# Tuning an antibody Fv against VacJ

The target was VacJ from Flavobacteriales, possibly a single domain of it: MILHPTINRSVLLVIPKQPFYDWSNTLFPDLEPTTLAEIDEYNSYLLEDELFIDNPKKELKKYWKKIFINELYGQCMDDTTFPHLTWKLFTEWFDFHRSAVISDLTKDPLYTIDYDE

The starting binder was an antibody Fv: VH: EVQLQESGPSLVKPSQTLSLTCSVTGDSVTSFHQSWIRKFPGNKLEYMGYISYDGSTYYHPSLKSRISITRDTSKNQHYLQLSSVTTEDTATYYCANGGLSYWGEGTLVTVSA VL: DIVLTQSPATLSVTPGDSVSLSCRASQSVYLNLHWYQQKSHESPRLLIKYVDFSMSGIPSRFSGSGSGTDFTLSINSVETEDFGMYFCQQDYDDQYTFGGGTKLEIK

Modelled complex:
């Protein structure tokens, strides 16, 4: 018995690693450093529904720069502090978890929220 | 805020080396990395390469045999060297930050006999 | 090599018109597409990063859309200060290729 239909998307959870926090901590040297042991809220990204992906790295290759820049802007609006974006750096700074089966338990359609402030 | 300014000779003879300096001022200069871009007559833009805050470099493959990007962090300066120039290297040269969100004013370099 | 083809080469418009500038990639660049403005005697100015992320200080009349191979820069109600050149640029590969540009000029 299928209780709820799934949506045509997968979800990627992006989990920063210590090198990301090390960089972020250099931006505010007068504050206490953030470490992995602290409770953090992680960003999730909707991706195409590719149920039979045999190489999850391939799908990530499509979007990793947009994900990386979004994570950096979450720490600092001044992009003169940003490293050069490379695949090596991205995979060193983040872990990822992908969920291919997503059920929307609500009835309202999805919409975007404008954070224009 | 970051400010960038290109400087160097405006006329270079064929077969010589084009040398330009980017002077960087602002709050985050020591962590700054920098790109070089040029604009040819006819509005064609070409990304030339960058140097990162850790000193690592990238060069466009078409230029790789002729280009060198270096820096002097004590002077907050970055340098472009392009060897064996021809008239086809005539362009306005810009320095910019690595994200290309801040650009210098540009300097026209003419390669002519 | 990835080639970015911008069309039209020139747009002649009256202030107040809304316009769309096209950028087409020879192969998919996914979301790795950026837009720049260059006015006469000025340096290029980054408007939009990664298709639709507007840089700080860019008027809300500028917006970007698209994915893969087809991208659009939209200017809603063109103002006199908007005239100049517009370039797209990709960074999917290490070439960081620019398009040939679209000139936005007064009619």
């Amino acid at each position: 018995m299928i209780l709820h239909p799934t949506i045509n998307r997968s979800v990627l959870l992006v989990i920063p690693k210590q090198p990301f926090y090390d960089w972020s901590n250099t931006l505010f040297p007068d504050l206490e450093p953030t470490t992995l042991a602290e409770i953090d809220e992680y960003n999730s990204y909707l991706l195409e529904d590719e149920l039979f992906i045999d190489n999850p790295k391939k799908e990530l290759k499509k979007y990793w720069k947009k994900i990386f820049i979004n994570e950096l802007y979450g720490q600092c609006m001044d992009d003169t502090t940003f490293p050069h974006l490379t695949w090596k750096l991205f995979t060193e700074w983040f872990d990822f978890h992908r969920s291919a089966v997503i059920s929307d338990l609500t009835k309202d359609p999805l919409y975007t929220i404008d954070y224009d402030e | 805020e970051v400010q960038l300014q290109e400087s160097g000779p405006s006329l270079v003879k064929p077969s010589q080396t084009l040398s330009l300096t980017c002077s960087v001022t602002g709050d985050s200069v020591t962590s700054f990395h920098q790109s070089w871009i040029r604009k040819f007559p006819g509005n064609k833009l070409e990304y030339m390469g960058y140097i990162s805050y850790d000193g690592s470099t990238y060069y466009h493959p078409s230029l790789k045999s002729r280009i060198s990007i270096t820096r002097d962090t004590s002077k907050n300066q970055h340098y472009l060297q392009l060897s064996s120039v021809t008239t086809e290297d005539t362009a306005t040269y810009y320095c910019a930050n690595g994200g290309l969100s801040y650009w210098g004013e540009g300097t026209l370099v003419t390669v002519s006999a | 090599d990835i080639v970015l083809t911008q069309s039209p080469a020139t747009l002649s418009v009256t202030p107040g018109d809304s316009v769309s500038l096209s950028c087409r990639a020879s192969q998919s660049v996914y979301l790795n597409l950026h837009w720049y403005q260059q006015k006469s005697h000025e340096s290029p100015r980054l408007l939009i990063k990664y298709v639709d992320f507007s840089m700080s200080g860019i008027p809300s009349r500028f917006s970007g859309s698209g994915s893969g191979t087809d991208f659009t820069l939209s200017i809603n109600s063109v103002e006199t200060e908007d005239f100049g050149m517009y370039f797209c640029q990709q960074d999917y590969d290490d070439q960081y290729t620019f398009g040939g540009g679209t000139k936005l000029e007064i009619k």

Every complex described here was modeled and every outcome predicted, with nothing measured experimentally. Residues are numbered sequentially along each chain rather than by an antibody scheme.

In the starting model, the light chain lay against a helical, lysine-rich surface formed by target K62, Y63, K65, K66, I69 and Y73. The heavy chain met target D79 and T80, also helical, and the following loop at P83 and H84. Each trial made replacements in the template, meaning the best design up to that point.

## Trial 1: light-chain K49G and Y50E

Light-chain K49G with Y50E was predicted to impair binding severely. Light-chain Y50 had rested against target K65, K66 and I69, with a backbone hydrogen bond to K66, whereas light-chain K49 only grazed target Y73. The variant could not be placed reliably on the target. Glutamate might seem suited to lysines, but it probably could not replace a ring lying along their aliphatic stems. The glycine may also have loosened the framework. Neither replacement was kept.

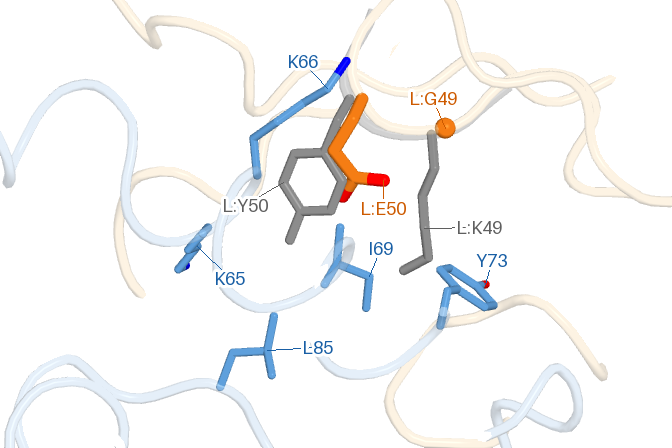
Light-chain Y50E and K49G are laid onto the template's pose near target K65, K66, I69 and Y73, with old side chains gray, new ones orange and target residues blue. These views use one predicted model apiece and draw its polar contacts as dashes; a bond that most other predictions lack is treated as absent in the text.

## Trial 2: heavy-chain Y50S and light-chain Y50Q

With heavy-chain Y50S and light-chain Y50Q, predicted affinity was far lower. The heavy-chain tyrosine had both packed against and hydrogen-bonded to target H84, while its light-chain namesake covered target K65, K66 and I69. No convincing complex emerged, and the template stood. Removing aromatic surface from both halves of the interface was a likely cause, though the blame could not be divided.

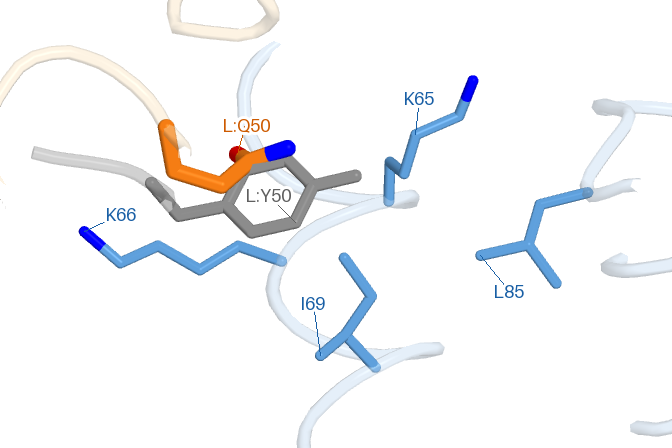
Light-chain Y50Q is shown with target K65, K66, I69 and L85.

## Trial 3: light-chain Y30Q

The light-chain Y30Q variant was predicted to bind far worse and was set aside. This CDR-L1 tyrosine had leaned on target K62, and with glutamine the binding mode became uncertain. A flexible amide presumably offered the lysine's methylenes much less than a flat ring had.

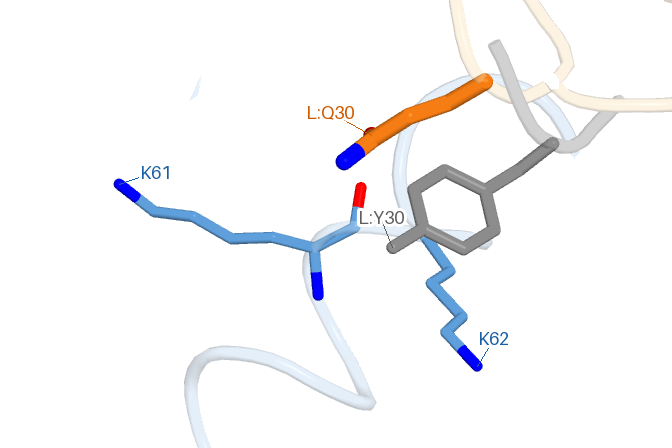
Light-chain Y30Q is shown beside target K61 and K62.

## Trial 4: light-chain D52A and F53M

The predicted effect of light-chain D52A with F53M was strongly negative. In CDR-L2, D52 had formed a salt bridge with target K66, and F53 had packed against target Y73. Alanine removed the charge and methionine the aromatic pairing. Either loss could have mattered, but there was no dependable model of the new contacts, and both replacements were dropped.

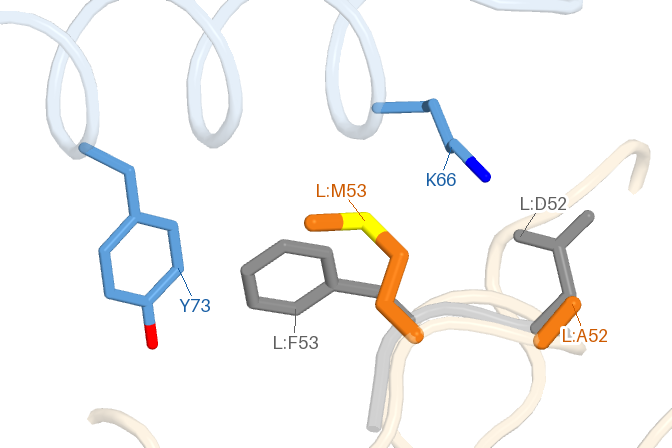
Light-chain F53M and D52A are overlaid on the template's pose beside target K66 and Y73.

## Trial 5: heavy-chain S31H and Y50S

Heavy-chain S31H and Y50S together were expected to reduce affinity greatly. S31, in CDR-H1, had made no stable contact, while Y50, in CDR-H2, had engaged target H84. The variant found no well-defined orientation and was discarded. Suspicion fell on heavy-chain Y50S, shared with trial 2, although it was never tested alone.

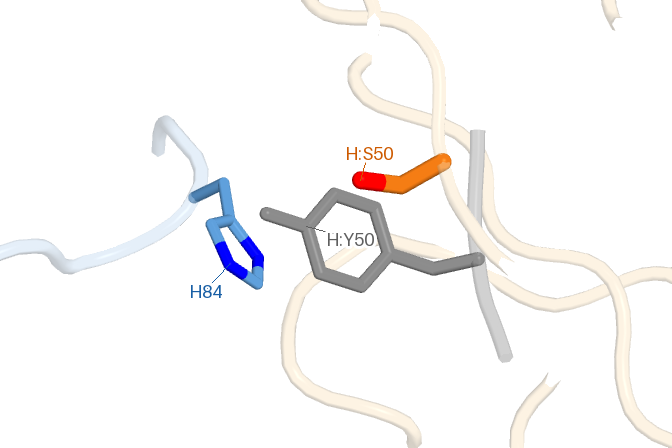
Heavy-chain Y50S is shown next to target H84.

## Trial 6: heavy-chain N97R

Heavy-chain N97R was predicted to impair binding, so the template was unchanged. The CDR-H3 asparagine had only brushed target D79 and T80. Arginine might have paired with that aspartate, but no reliable complex supported the idea. It may have been too bulky for the base of the loop.

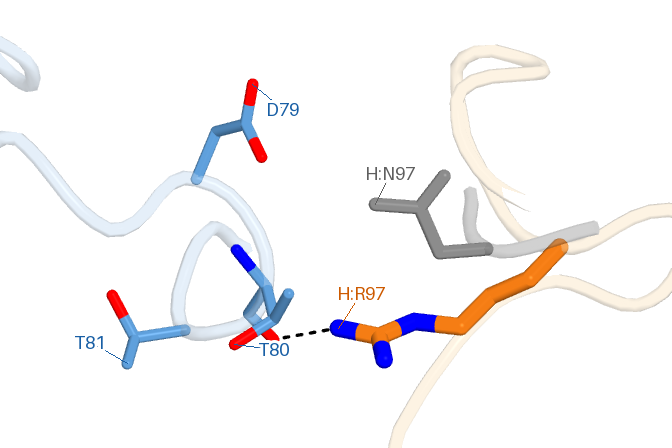
Heavy-chain N97R is shown near target D79, T80 and T81.

## Trial 7: heavy-chain N97S and light-chain Y30L

Pairing heavy-chain N97S with light-chain Y30L gave lower predicted affinity. The asparagine's contact with target D79 and T80 had been marginal, whereas the tyrosine had lain against target K62. The new contacts could not be established, and the pair was not retained. As in trial 3, loss of the ring was a plausible cause, though the serine may have contributed.

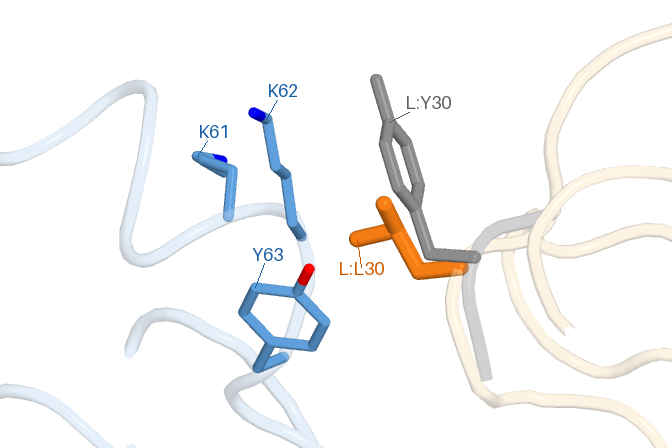
Light-chain Y30L is placed on the template's pose beside target K61, K62 and Y63.

## Trial 8: heavy-chain H33W and light-chain D94E

Heavy-chain H33W with light-chain D94E was predicted to improve binding, and both entered the template. Like the histidine before it, the CDR-H1 tryptophan packed against target P83 and H84. Nearby, target H84 exchanged a hydrogen bond with heavy-chain Y50 for one with heavy-chain S52. Neither acid at light-chain position 94, in CDR-L3, held a lasting contact. The broader indole, a good partner for proline, was therefore the likelier contributor, although its effect was not isolated.

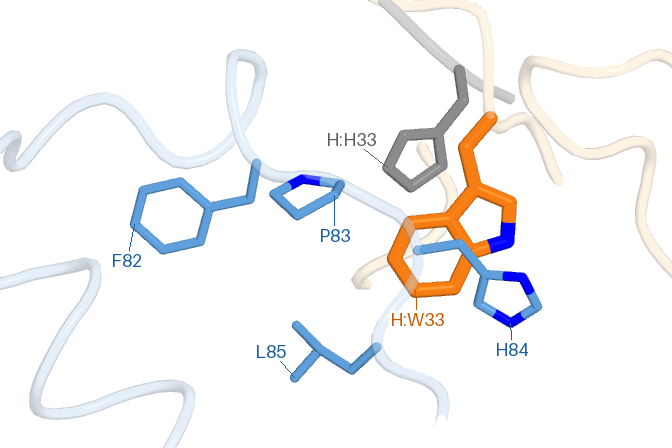
Heavy-chain H33W is shown with target F82, P83, H84 and L85.

## Trial 9: heavy-chain S31D and light-chain D52E

The variant carrying heavy-chain S31D and light-chain D52E was predicted to bind much worse than the new template and was dropped. The serine had skimmed target T80, and the light-chain aspartate had paired with target K66. Without a trustworthy pose, the cause remained open. The added acid may have been repelled near target D78 and D79, or the longer glutamate may have spoiled the salt bridge's geometry.

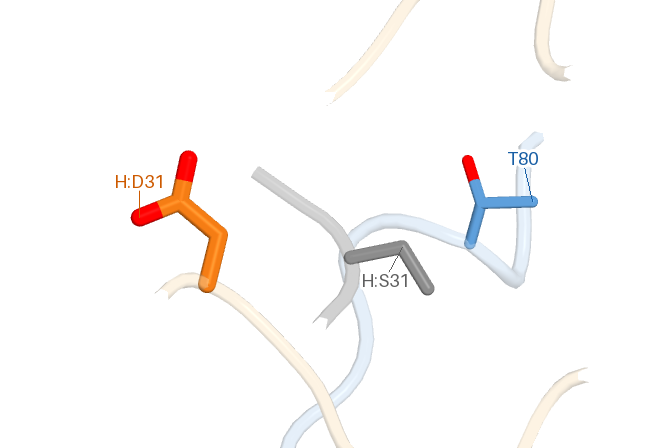
Heavy-chain S31D is laid onto the template's pose next to target T80.

## Trial 10: heavy-chain S101N and light-chain D91S

For heavy-chain S101N with light-chain D91S, the predicted effect was sharply negative. S101, in CDR-H3, had hydrogen-bonded to target D79. D91, in CDR-L3, had made a backbone hydrogen bond to target K65, plus a salt bridge in the starting model. The variant's placement was unresolved, and the template stayed. Asparagine may have fitted poorly where a small hydroxyl had served, or the lysine may have missed the neighboring negative charge.

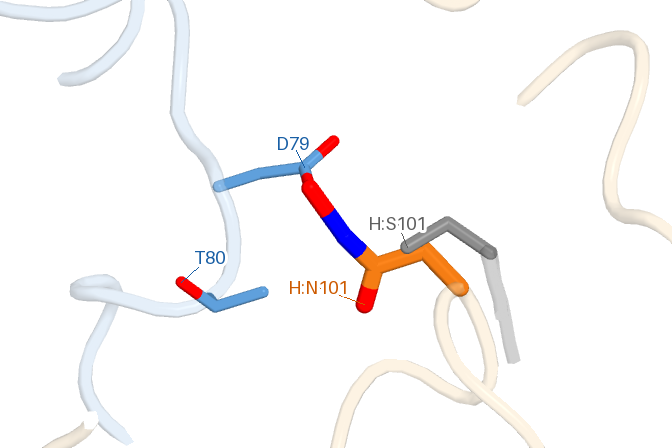
Heavy-chain S101N is shown beside target D79 and T80.

## Trial 11: light-chain L31I and D52K

Light-chain L31I and D52K were expected to reduce affinity substantially and were not kept. The CDR-L1 leucine had nestled against target Y63 and K66, the same lysine that light-chain D52 bridged. No credible complex was obtained. Reversing the charge probably turned attraction into repulsion, although the branching of isoleucine could also have disturbed the packing.

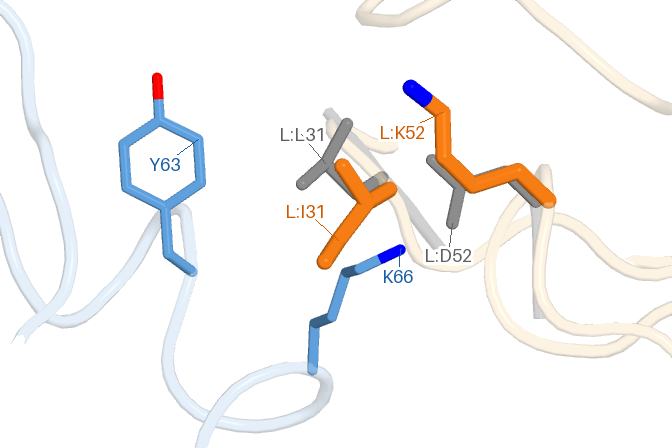
Light-chain L31I and D52K are superimposed on the template's pose near target Y63 and K66.

## Trial 12: light-chain Y30F

Light-chain Y30F left predicted affinity about the same, and the template retained tyrosine. Phenylalanine lay against target K62 just as tyrosine had. Taken with the glutamine and leucine variants, this suggested that the ring mattered and the hydroxyl was dispensable.

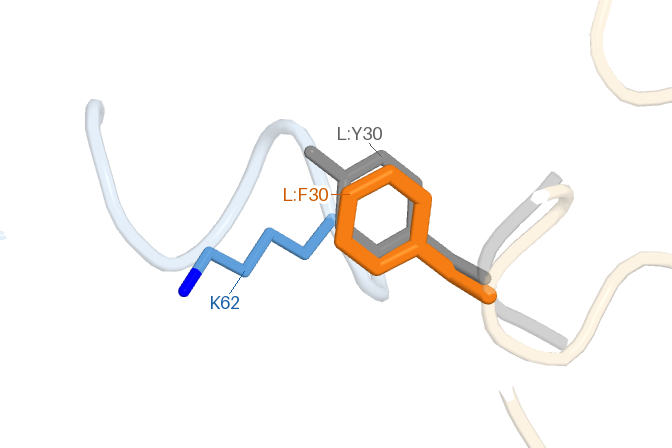
Light-chain Y30F is shown with target K62.

## Trial 13: heavy-chain Y53N

Heavy-chain Y53N was expected to enhance affinity and was carried forward. In the template, this CDR-H2 tyrosine had rested on target H84. Asparagine instead packed against target P83 and hydrogen-bonded to the H84 backbone. Heavy-chain S31 also gained hydrogen bonds to the target backbone at T80 and F82, the former through its own backbone, and heavy-chain N97 settled against target T80. The smaller side chain apparently let the heavy chain sit closer to this stretch.

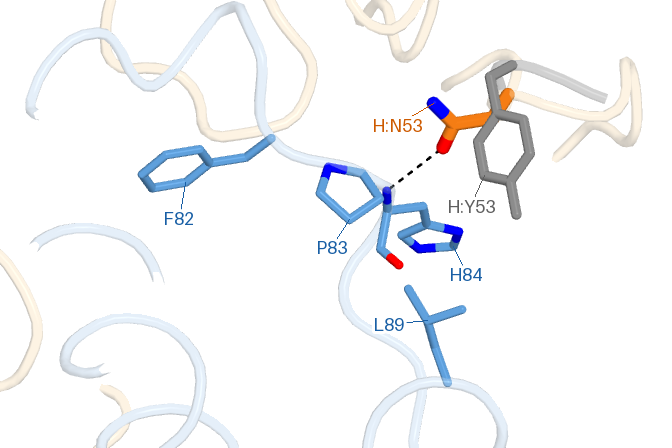
Heavy-chain Y53N is shown near target F82, P83, H84 and L89.

## Trial 14: light-chain L31M

The predicted effect of light-chain L31M was roughly neutral, so leucine remained. Methionine preserved the packing against target Y63 and K66, and light-chain Y30 picked up a contact with target K61 without evident benefit. Either hydrophobic side chain seemed adequate here.

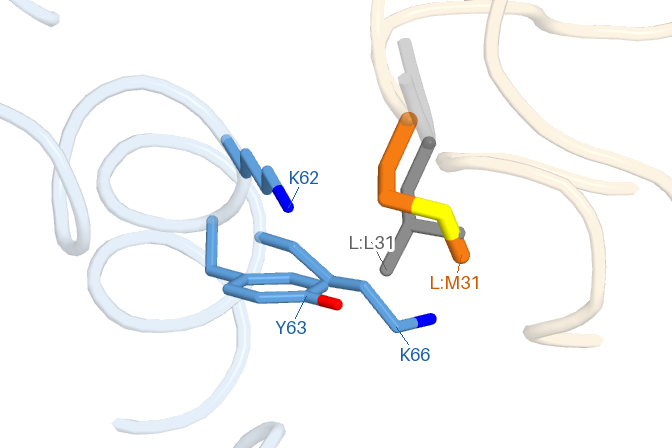
Light-chain L31M is shown beside target K62, Y63 and K66.

## Trial 15: heavy-chain G99M and light-chain S54R

With heavy-chain G99M and light-chain S54R, the Fv was predicted to bind better, and both were adopted. Neither original residue had made a persistent contact. Methionine reached from CDR-H3 to target I69, D79, F82 and L85, a largely hydrophobic patch that glycine had no side chain to cover. Arginine in CDR-L2 formed a salt bridge with target D114, and heavy-chain T30 came to rest on target T80. Both replacements plausibly helped, but their shares could not be separated.

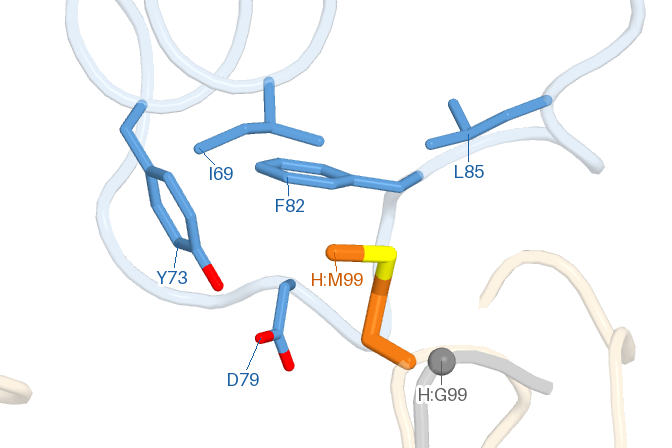
Heavy-chain G99M is shown among target I69, Y73, D79, F82 and L85.

## The resulting design

The best design came from trial 15 and was predicted to bind far better than the start, with a confidently modeled interface. It carried heavy-chain H33W, Y53N and G99M and light-chain S54R and D94E.

Its sequence was: VH: EVQLQESGPSLVKPSQTLSLTCSVTGDSVTSFWQSWIRKFPGNKLEYMGYISNDGSTYYHPSLKSRISITRDTSKNQHYLQLSSVTTEDTATYYCANGMLSYWGEGTLVTVSA VL: DIVLTQSPATLSVTPGDSVSLSCRASQSVYLNLHWYQQKSHESPRLLIKYVDFRMSGIPSRFSGSGSGTDFTLSINSVETEDFGMYFCQQDYDEQYTFGGGTKLEIK

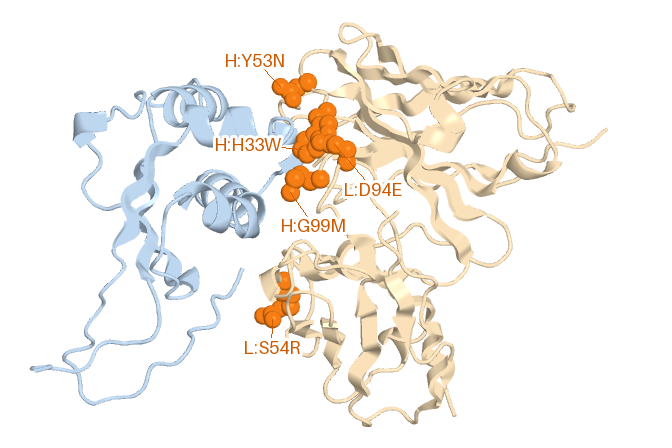
The whole final complex is shown with the target pale blue, the binder pale orange and the side chains that differ from the start as orange spheres.

## What VacJ wanted from a binder

Along the lysine-rich helix, the predictions favored aromatic surfaces backed by acids. That meant tyrosine or phenylalanine at light-chain position 30 against target K62, and leucine or methionine at light-chain position 31. Light-chain Y50, D52, F53 and D91 also seemed worth preserving, though that evidence came only from paired replacements.

Around target D79 to L85, they favored close packing and short polar side chains. Heavy-chain W33 and Y50 supplied rings, with the Y50 hydrogen bond to target H84 restored in the final model. Heavy-chain S31 and N53 bonded to the target backbone, heavy-chain S52 to target H84, and heavy-chain N97 and S101 to target D79. A hydrophobic side chain at heavy-chain position 99 and a positive one at light-chain position 54, facing target D114, were favored together.

The predictions argued against removing the rings at light-chain position 30 or either position 50, altering the acids facing target K65 and K66, or placing a bulky arginine at heavy-chain position 97.